A phenylalanine, with a second one about two helical turns away, marks the site considered here on an acyl carrier protein from Streptomyces. The binder is a nanobody, numbered sequentially along its chain and not by an antibody scheme. All structures and outcomes below are a model's predictions, plausible but untested by experiment.

Target sequence: MSIPPEYLPDSIDQVDPAAVLAMVSEVLGIDVPVDGTFIGHGGDSFNAVVLIFRIHEAWGVEMDLLTVLNSTPNGIIQALNAALAEIQR

Starting nanobody: QVQLVESGGGSVQAGGSLRLSCAASGYSISDLEMAWFRQAPGKGDERVAVIIVRFGIGNYADSVKGRFTISQDNAKNTVYLQMNSLKPEDTALYYCASGKIGLSNREDYNWGQGTQVTVSS

Backbone model:
């Protein structure tokens, strides 16, 4: 169980996945696993807008409502990282 | 001075309707979450409806879904609670609150003083 000494180039815009999972879990009021969509975990449009506002406060990114509703927590992390890379270019 | 002032309470027979108003002064509600709570005698309070004002997106307690509708009039800096098909168990002091979107800590809300709703059979 060694961690490779070489890693991908640093991205100053990659978020901590644990921080995003904690935020999603807090918004939904449950311990959210990494699979299953936001809506599949019982999220609705109100919960999604709350998450969108919290993500904007934390990272300055405005996520799309339908993307949040239809994504897994990992999908939300990926979309967020992609949006952060776009802001920096 | 910031204030929330509720109005529109009163007495109504079961099956009737009332519309509550909550007018904000001294600040804009446009970037806020606004909520209606109720407290029946001898019970804790219950958040019955909430709206994210900028988007007009609301959510409701299961006990009132399909009967209550939260809405806003941004020109009047006011939110409303339309209460239809009222039941005796809806009898309570209804009060509104404003806060940061997604804020769960109730002591950080601005609170109104409430308006009484009484539903008789």
């Amino acid at each position: 169980m060694s961690i490779p000494p070489e890693y991908l180039p640093d991205s100053i815009d990659q978020v901590d996945p644990a921080a995003v999972l904690a935020m999603v879990s807090e918004v939904l009021g449950i311990d959210v696993p990494v699979d299953g969509t936001f809506i599949g975990h019982g999220g609705d449009s109100f919960n999604a807008v709350v998450l969108i506002f919290r993500i904007h406060e934390a990272w300055g990114v405005e996520m799309d409502l339908l993307t949040v509703l239809n994504s897994t927590p990992n999908g939300i992390i990926q979309a967020l990282n992609a949006a952060l890379a776009e802001i920096q270019r | 001075q910031v204030q929330l002032v509720e109005s529109g309470g009163g007495s109504v027979q079961a099956g009737g309707s009332l519309r509550l108003s909550c007018a904000a002064s001294g600040y804009s509600i446009s970037d806020l979450e606004m909520a209606w709570f109720r407290q029946a005698p001898g019970k804790g309070d219950e958040r019955v409806a909430v709206i994210i004002v900028r988007f007009g997106i609301g959510n409701y307690a299961d006990s009132v879904k399909g009967r209550f509708t939260i809405s806003q009039d941004n020109a009047k800096n006011t939110v409303y609670l339309q209460m239809n098909s009222l039941k005796p168990e809806d009898t309570a002091l209804y009060y509104c609150a404003s806060g940061k979107i997604g804020l769960s800590n109730r002591e950080d809300y601005n609170w109104g003083q409430g308006t009484q709703v009484t539903v008789s059979s």

The target's site comprises the helical residues Ser45, Phe46, Val49, Val50, Phe53, Arg54 and Glu57, and the loop residues Asp44 and Glu62. Every mutation is in the nanobody, and each variant is built on the running best and compared with it. The starting design, which the model cannot place reliably on the target, is the first running best.

The first variant combines Ile52→Leu in CDR2 with Gly102→Pro in CDR3, and it ranks worse. Leucine moves a side-chain branch and proline restricts the backbone, but with neither design reliably placed, no contact explains the result.

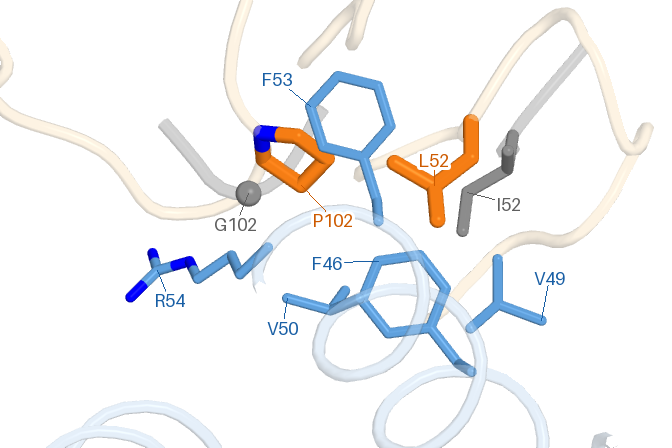
Ile52→Leu and Gly102→Pro are shown with target Phe46, Val49, Val50, Phe53 and Arg54, with old side chains in gray, new ones in orange and target residues in blue. Throughout, dashed lines are the polar contacts of just the one model drawn; the description keeps to bonds found in a majority of the models.

With Ile57→Leu in CDR2 and Ile101→Lys in CDR3, the design again ranks worse. One change preserves hydrophobicity and the other introduces a charge. The binding mode remains uncertain, so the starting design stays.

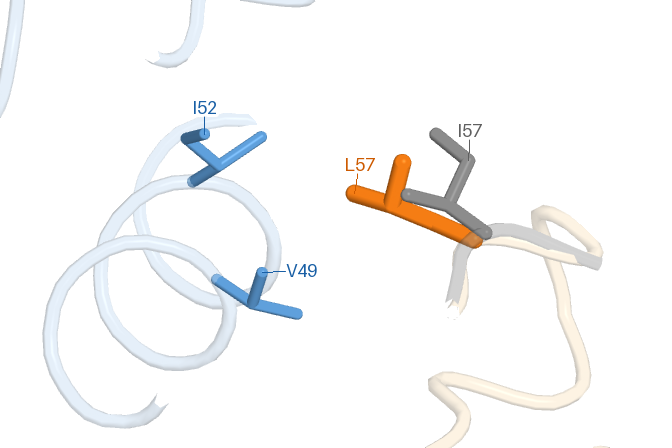
Ile57→Leu is shown with target Val49 and Ile52, the old binder laid onto the new pose.

Ser30→Thr in CDR1 and Ile101→Val come next, and the modelled interface improves. A credible pose emerges, with Val101 against the target's Val50 and Phe53, a hydrophobic patch suited to a small branched side chain. Thr30 makes no consistent contact, although an indirect contribution cannot be excluded. Both mutations enter the running best.

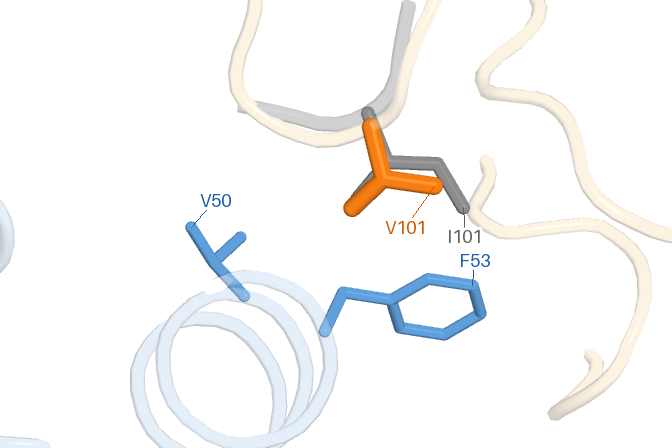
Ile101→Val is shown with target Val50 and Phe53.

Pairing Ile52→Phe with Ile57→Leu is predicted to be damaging. In the running best, the nanobody's Ile52 lies against target Phe46, Val49 and Phe53, while Ile57 covers target Ser45 and Phe46. The variant has no dependable pose. Both replacements are hydrophobic, which suggests that shape also matters here.

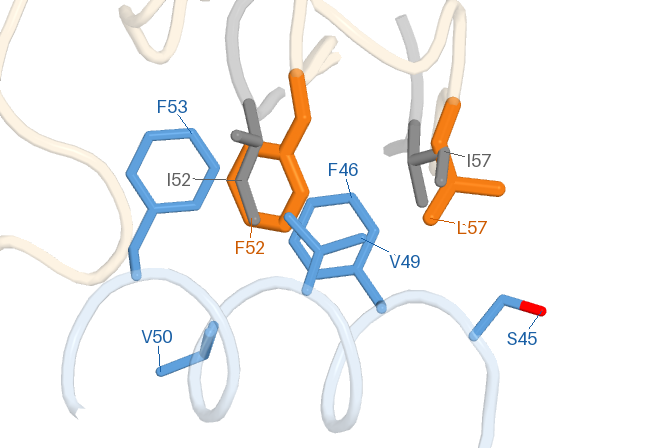
Ile52→Phe and Ile57→Leu are shown with target Ser45, Phe46, Val49, Val50 and Phe53.

When CDR2 receives Arg54→Tyr and Phe55→Leu, the modelled interface deteriorates sharply. The nanobody's Arg54 had rested on target Phe53, and its Phe55 on target Val49 and Phe53. The model can no longer settle on a placement, perhaps for want of the charge, the ring at position 55, or both.

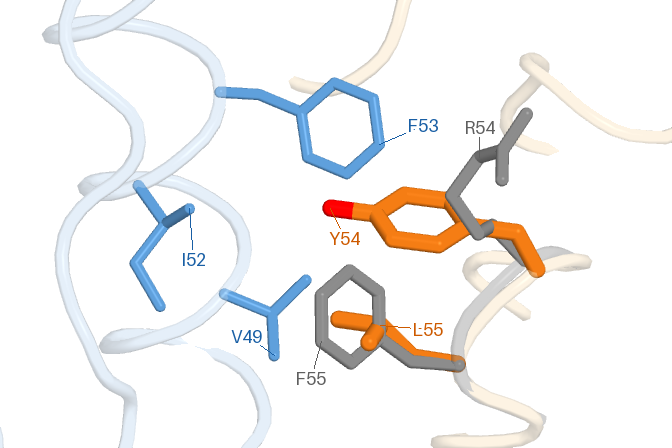
Arg54→Tyr and Phe55→Leu are shown with target Val49, Ile52 and Phe53, the variant laid onto the earlier pose.

A variant carrying Ile52→Leu and Gly58→Lys, both in CDR2, ranks far worse. It reshapes the side chain that reaches both target phenylalanines and puts a long, charged residue where glycine only grazed Phe46. Either change could account for the pose becoming uncertain.

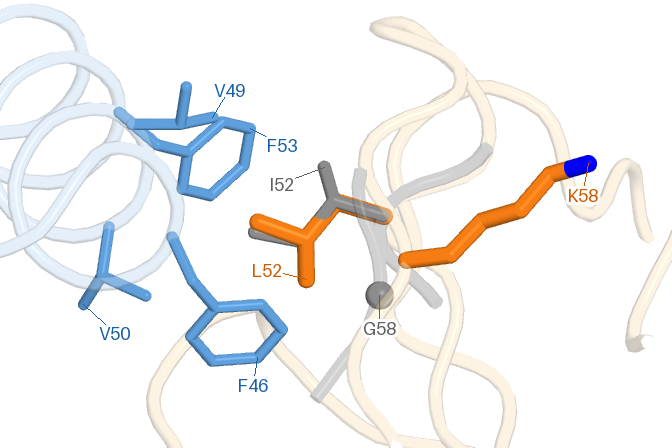
Ile52→Leu and Gly58→Lys are shown with target Phe46, Val49, Val50 and Phe53.

Asp31→Asn in CDR1 together with Ile57→Val is predicted to be advantageous. Position 31 loses its charge and remains at the fringe of target Phe53. Val57 contacts target Phe46 and Val49, where isoleucine contacted Ser45 and Phe46, and the nanobody's Arg54 gains a salt bridge to target Glu62. The shorter side chain may let the loop sit better, but the two effects are not separable. Both mutations are kept.

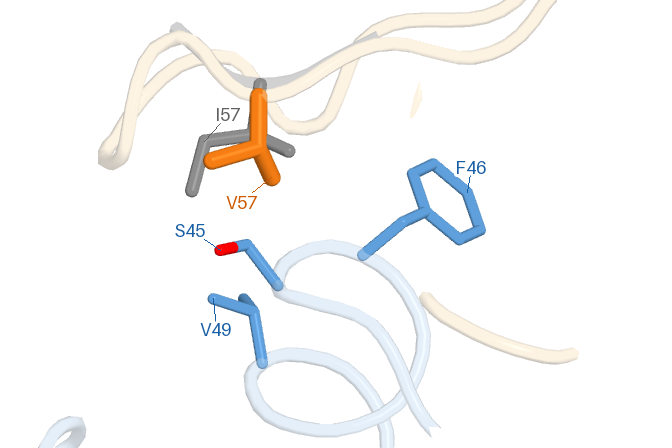
Ile57→Val is shown with target Ser45, Phe46 and Val49.

Introducing Val101→Tyr and Gly102→His into CDR3 makes the modelled interface much poorer. Val101 had fitted against the target's Val50 and Phe53, with Gly102 lightly brushing the target's Val50 and Arg54. Two adjacent rings may be too bulky for this space, since the variant cannot be placed with confidence.

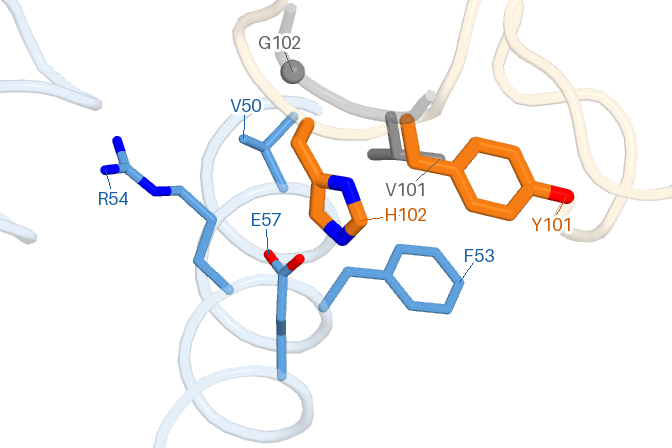
Val101→Tyr and Gly102→His are shown with target Val50, Phe53, Arg54 and Glu57.

The combination of Glu33→Gln in CDR1 and Gly58→Ala ranks better. Both positions make only marginal contact with target Phe46, before and after, but nanobody Val57 now reaches target Ser45 as well. Removing a charge beside an aromatic ring could help, as could a less flexible CDR2 backbone. This variant becomes the running best.

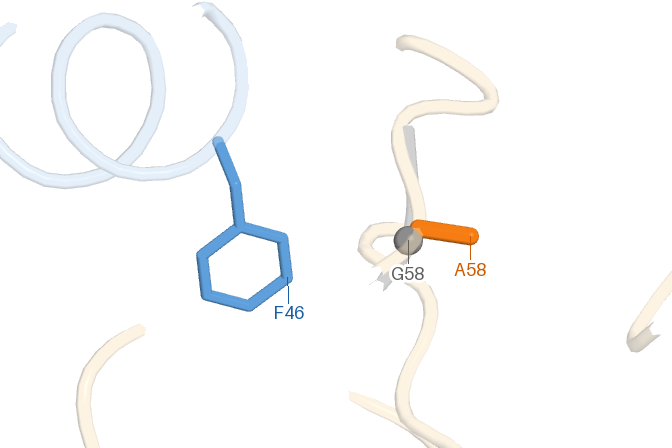
Gly58→Ala is shown with target Phe46.

On its own, Val50→Tyr in the nanobody's CDR2 is predicted to be severely damaging. Tyrosine still meets target Phe46, as valine did, but the pose shifts and Val57 loses its contact with target Ser45. The larger ring appears to keep its own contact at the expense of the surrounding fit.

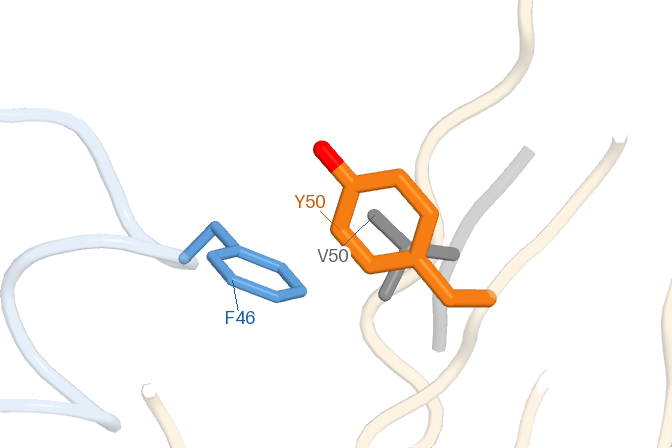
The nanobody's Val50→Tyr is shown with target Phe46.

The modelled interface deteriorates with Arg54→Lys and Val101→Pro. Lysine preserves the salt bridge to target Glu62 and also leans on Phe53. Proline keeps the contact with target Phe53 but gives up the one with target Val50. That loss is a plausible cause, though lysine may share the responsibility.

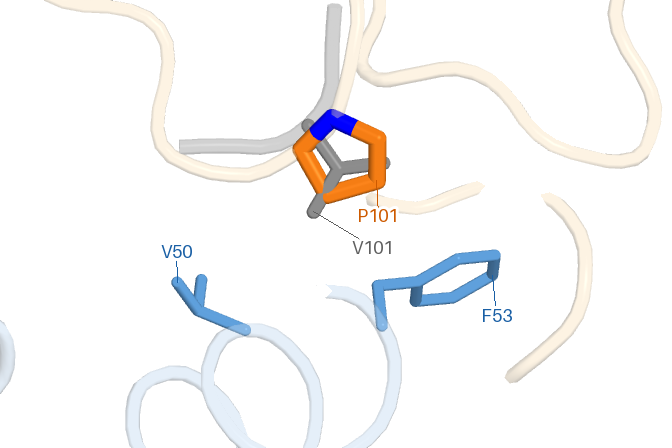
Val101→Pro is shown with target Val50 and Phe53.

Ile51→Pro and Ile52→Pro, adjacent in CDR2, rank far worse. Ile51 was only at the edge of target Phe46, whereas the nanobody's Ile52 spanned Phe46, Val49 and Phe53. Proline has no backbone amide hydrogen, and two in succession probably distort this stretch, consistent with the loss of a reliable pose.

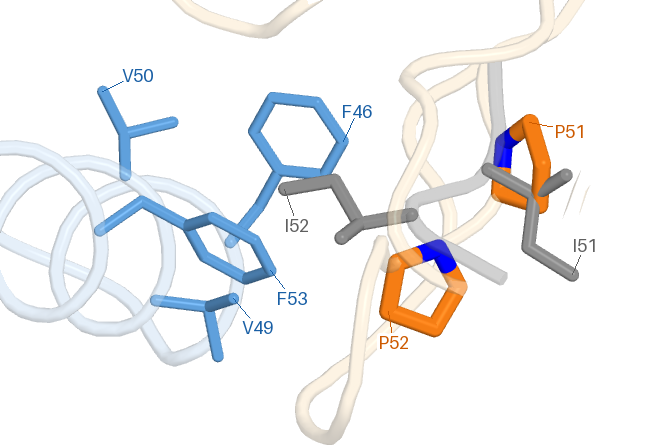
Ile51→Pro and Ile52→Pro are shown with target Phe46, Val49, Val50 and Phe53, the variant laid onto the earlier pose.

The next variant, Ile51→Val with Val57→Ile, ranks below the running best. Position 51 loses its faint contact with target Phe46. Isoleucine at 57 retains target Ser45 and Phe46 but no longer engages Val49. This agrees with the earlier suggestion that valine fits better, although neither comparison changes position 57 alone.

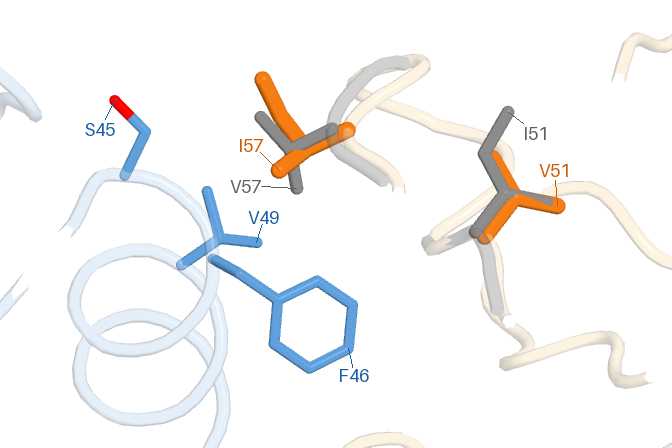
Ile51→Val and Val57→Ile are shown with target Ser45, Phe46 and Val49.

For Val50→Trp with Lys100→Met in CDR3, the prediction is a large deterioration. The nanobody's Val50 had contacted target Phe46, and Lys100 had formed a salt bridge with target Glu57, which methionine cannot make. No clear pose survives. The tyrosine result makes bulk at position 50 a suspect, but the lost charge may also matter.

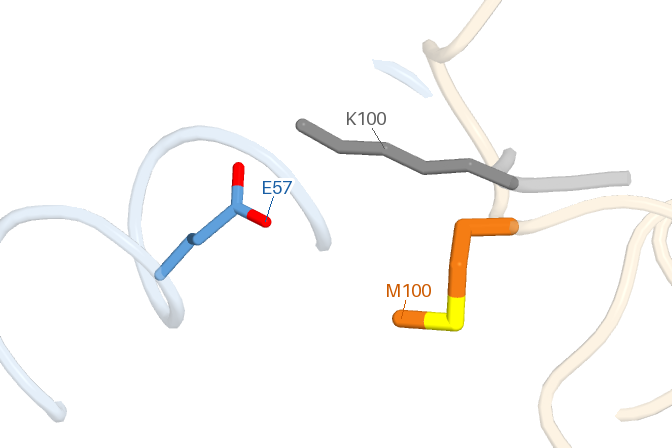
Lys100→Met is shown with target Glu57, the variant laid onto the earlier pose.

Asn59→Asp in CDR2 and Val101→Ala together rank far worse. Aspartate stays against target Phe46, as asparagine did, but brings a negative charge close to target Asp44. Alanine retains target Phe53 and, like proline, loses target Val50. Both repulsion and reduced hydrophobic contact may contribute.

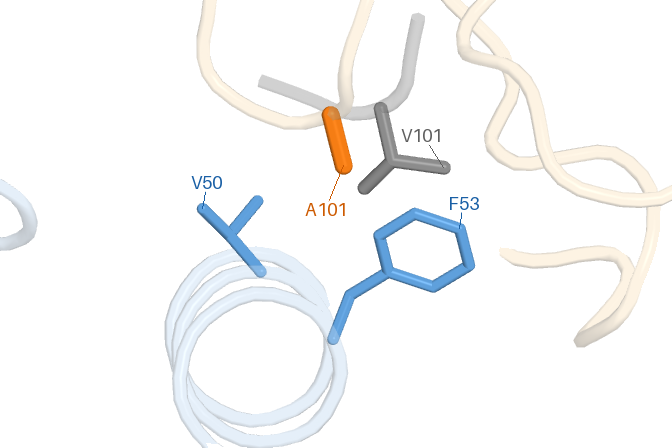
Val101→Ala is shown with target Val50 and Phe53.

Substituting Ile52→Glu and Val57→Trp is predicted to be highly damaging. The original residues jointly covered target Ser45, Phe46, Val49 and Phe53, and the variant has no trustworthy placement. Burying a carboxylate on this largely nonpolar surface would be costly, and tryptophan may be too large for the space valine occupied.

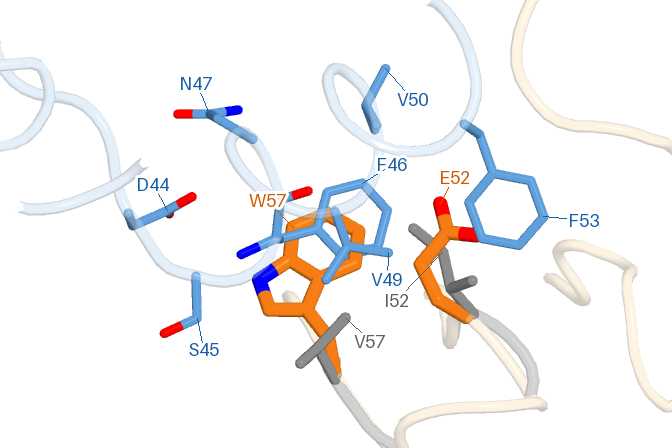
Ile52→Glu and Val57→Trp are shown with target Asp44, Ser45, Phe46, Val49 and Phe53, the variant laid onto the earlier pose.

With Ile51→Arg and Val101→Ala, the ranking falls steeply. Ile51's light contact with target Phe46 and Val101's contacts with target Val50 and Phe53 give way to an unresolved pose. Alanine at 101 was compatible with a pose earlier, so arginine may add a disturbance of its own, perhaps within the nanobody's fold.

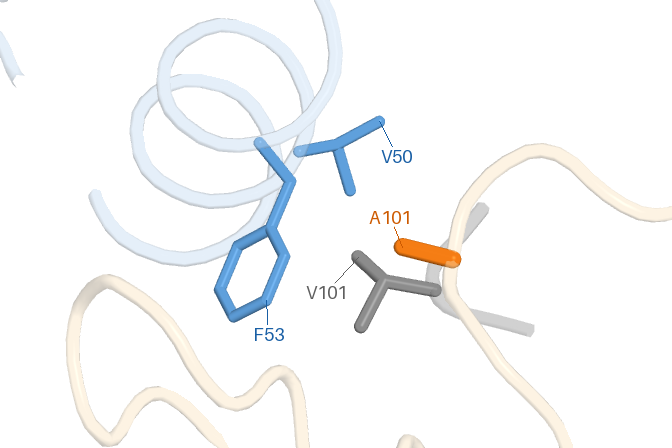
Val101→Ala is shown with target Val50 and Phe53, the variant laid onto the earlier pose.

Gly102→Glu is tried alone, and the modelled interface improves. Glycine had only skimmed the target's Val50. Glutamate lies against the target's Phe53, Arg54 and Glu57, and forms a hydrogen bond involving the backbone with that arginine. It also brings its charge close to target Glu57, and Lys100 loses its salt bridge to that residue. The added contacts appear to outweigh these costs, and the mutation is carried forward.

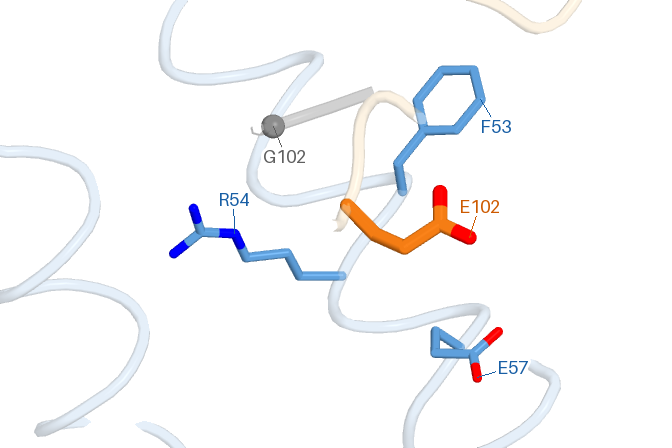
Gly102→Glu is shown with target Phe53, Arg54 and Glu57, the old binder laid onto the new pose.

Thr30→Ile in CDR1 is predicted to be tolerated, ranking about level with the running best. Neither side chain contacts the target consistently, so the added hydrophobicity has no evident partner. Threonine is retained.

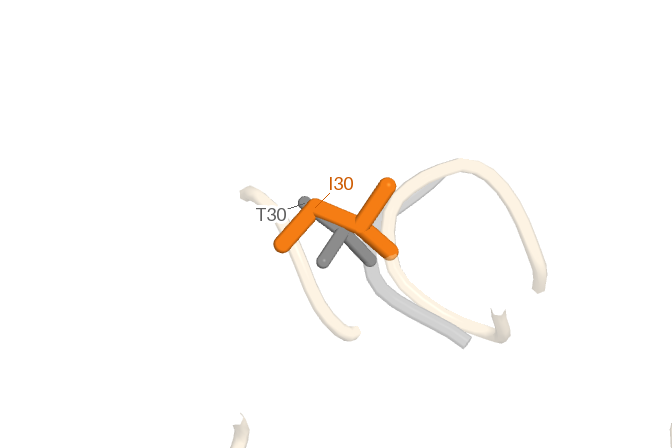
Thr30→Ile is shown with no target residue close enough to be drawn.

The best design overall carries Ser30→Thr, Asp31→Asn, Glu33→Gln, Ile57→Val, Gly58→Ala, Ile101→Val and Gly102→Glu. It ranks far better than the start, and its interface is predicted with confidence.

Final nanobody: QVQLVESGGGSVQAGGSLRLSCAASGYSITNLQMAWFRQAPGKGDERVAVIIVRFGVANYADSVKGRFTISQDNAKNTVYLQMNSLKPEDTALYYCASGKVELSNREDYNWGQGTQVTVSS

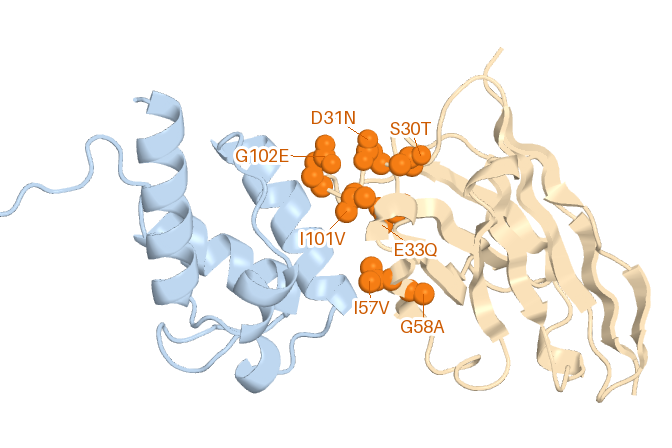
The whole final complex is shown with the target in pale blue, the nanobody in pale orange and the side chains that differ from the start as orange spheres.

On this target, the predictions favor closely fitted hydrophobic side chains over the helical face running from Phe46 to Phe53. The nanobody's CDR2 supplies most of them: Val50 meets target Phe46, Ile52 spans target Phe46, Val49 and Phe53, Phe55 covers target Val49 and Phe53, and Val57 rests on target Ser45, Phe46 and Val49. From CDR3, a compact branched residue at 101 reaches both target Val50 and Phe53.

Around this core, the predictions favor a positive side chain at nanobody position 54, facing target Glu62, and neutral asparagine at 59, against target Phe46 and near Asp44. At 102, glutamate is preferred to glycine and extends the interface to the target's Arg54 and Glu57, despite the nearby like charge.

The clearest thing to avoid is a large ring at nanobody position 50. With less certainty, because the mutations came in pairs, the predictions also disfavor replacing the isoleucines at 51 and 52, enlarging Val57, placing an acid at 59, and giving position 101 a side chain that is bulky, charged or unable to reach the target's Val50.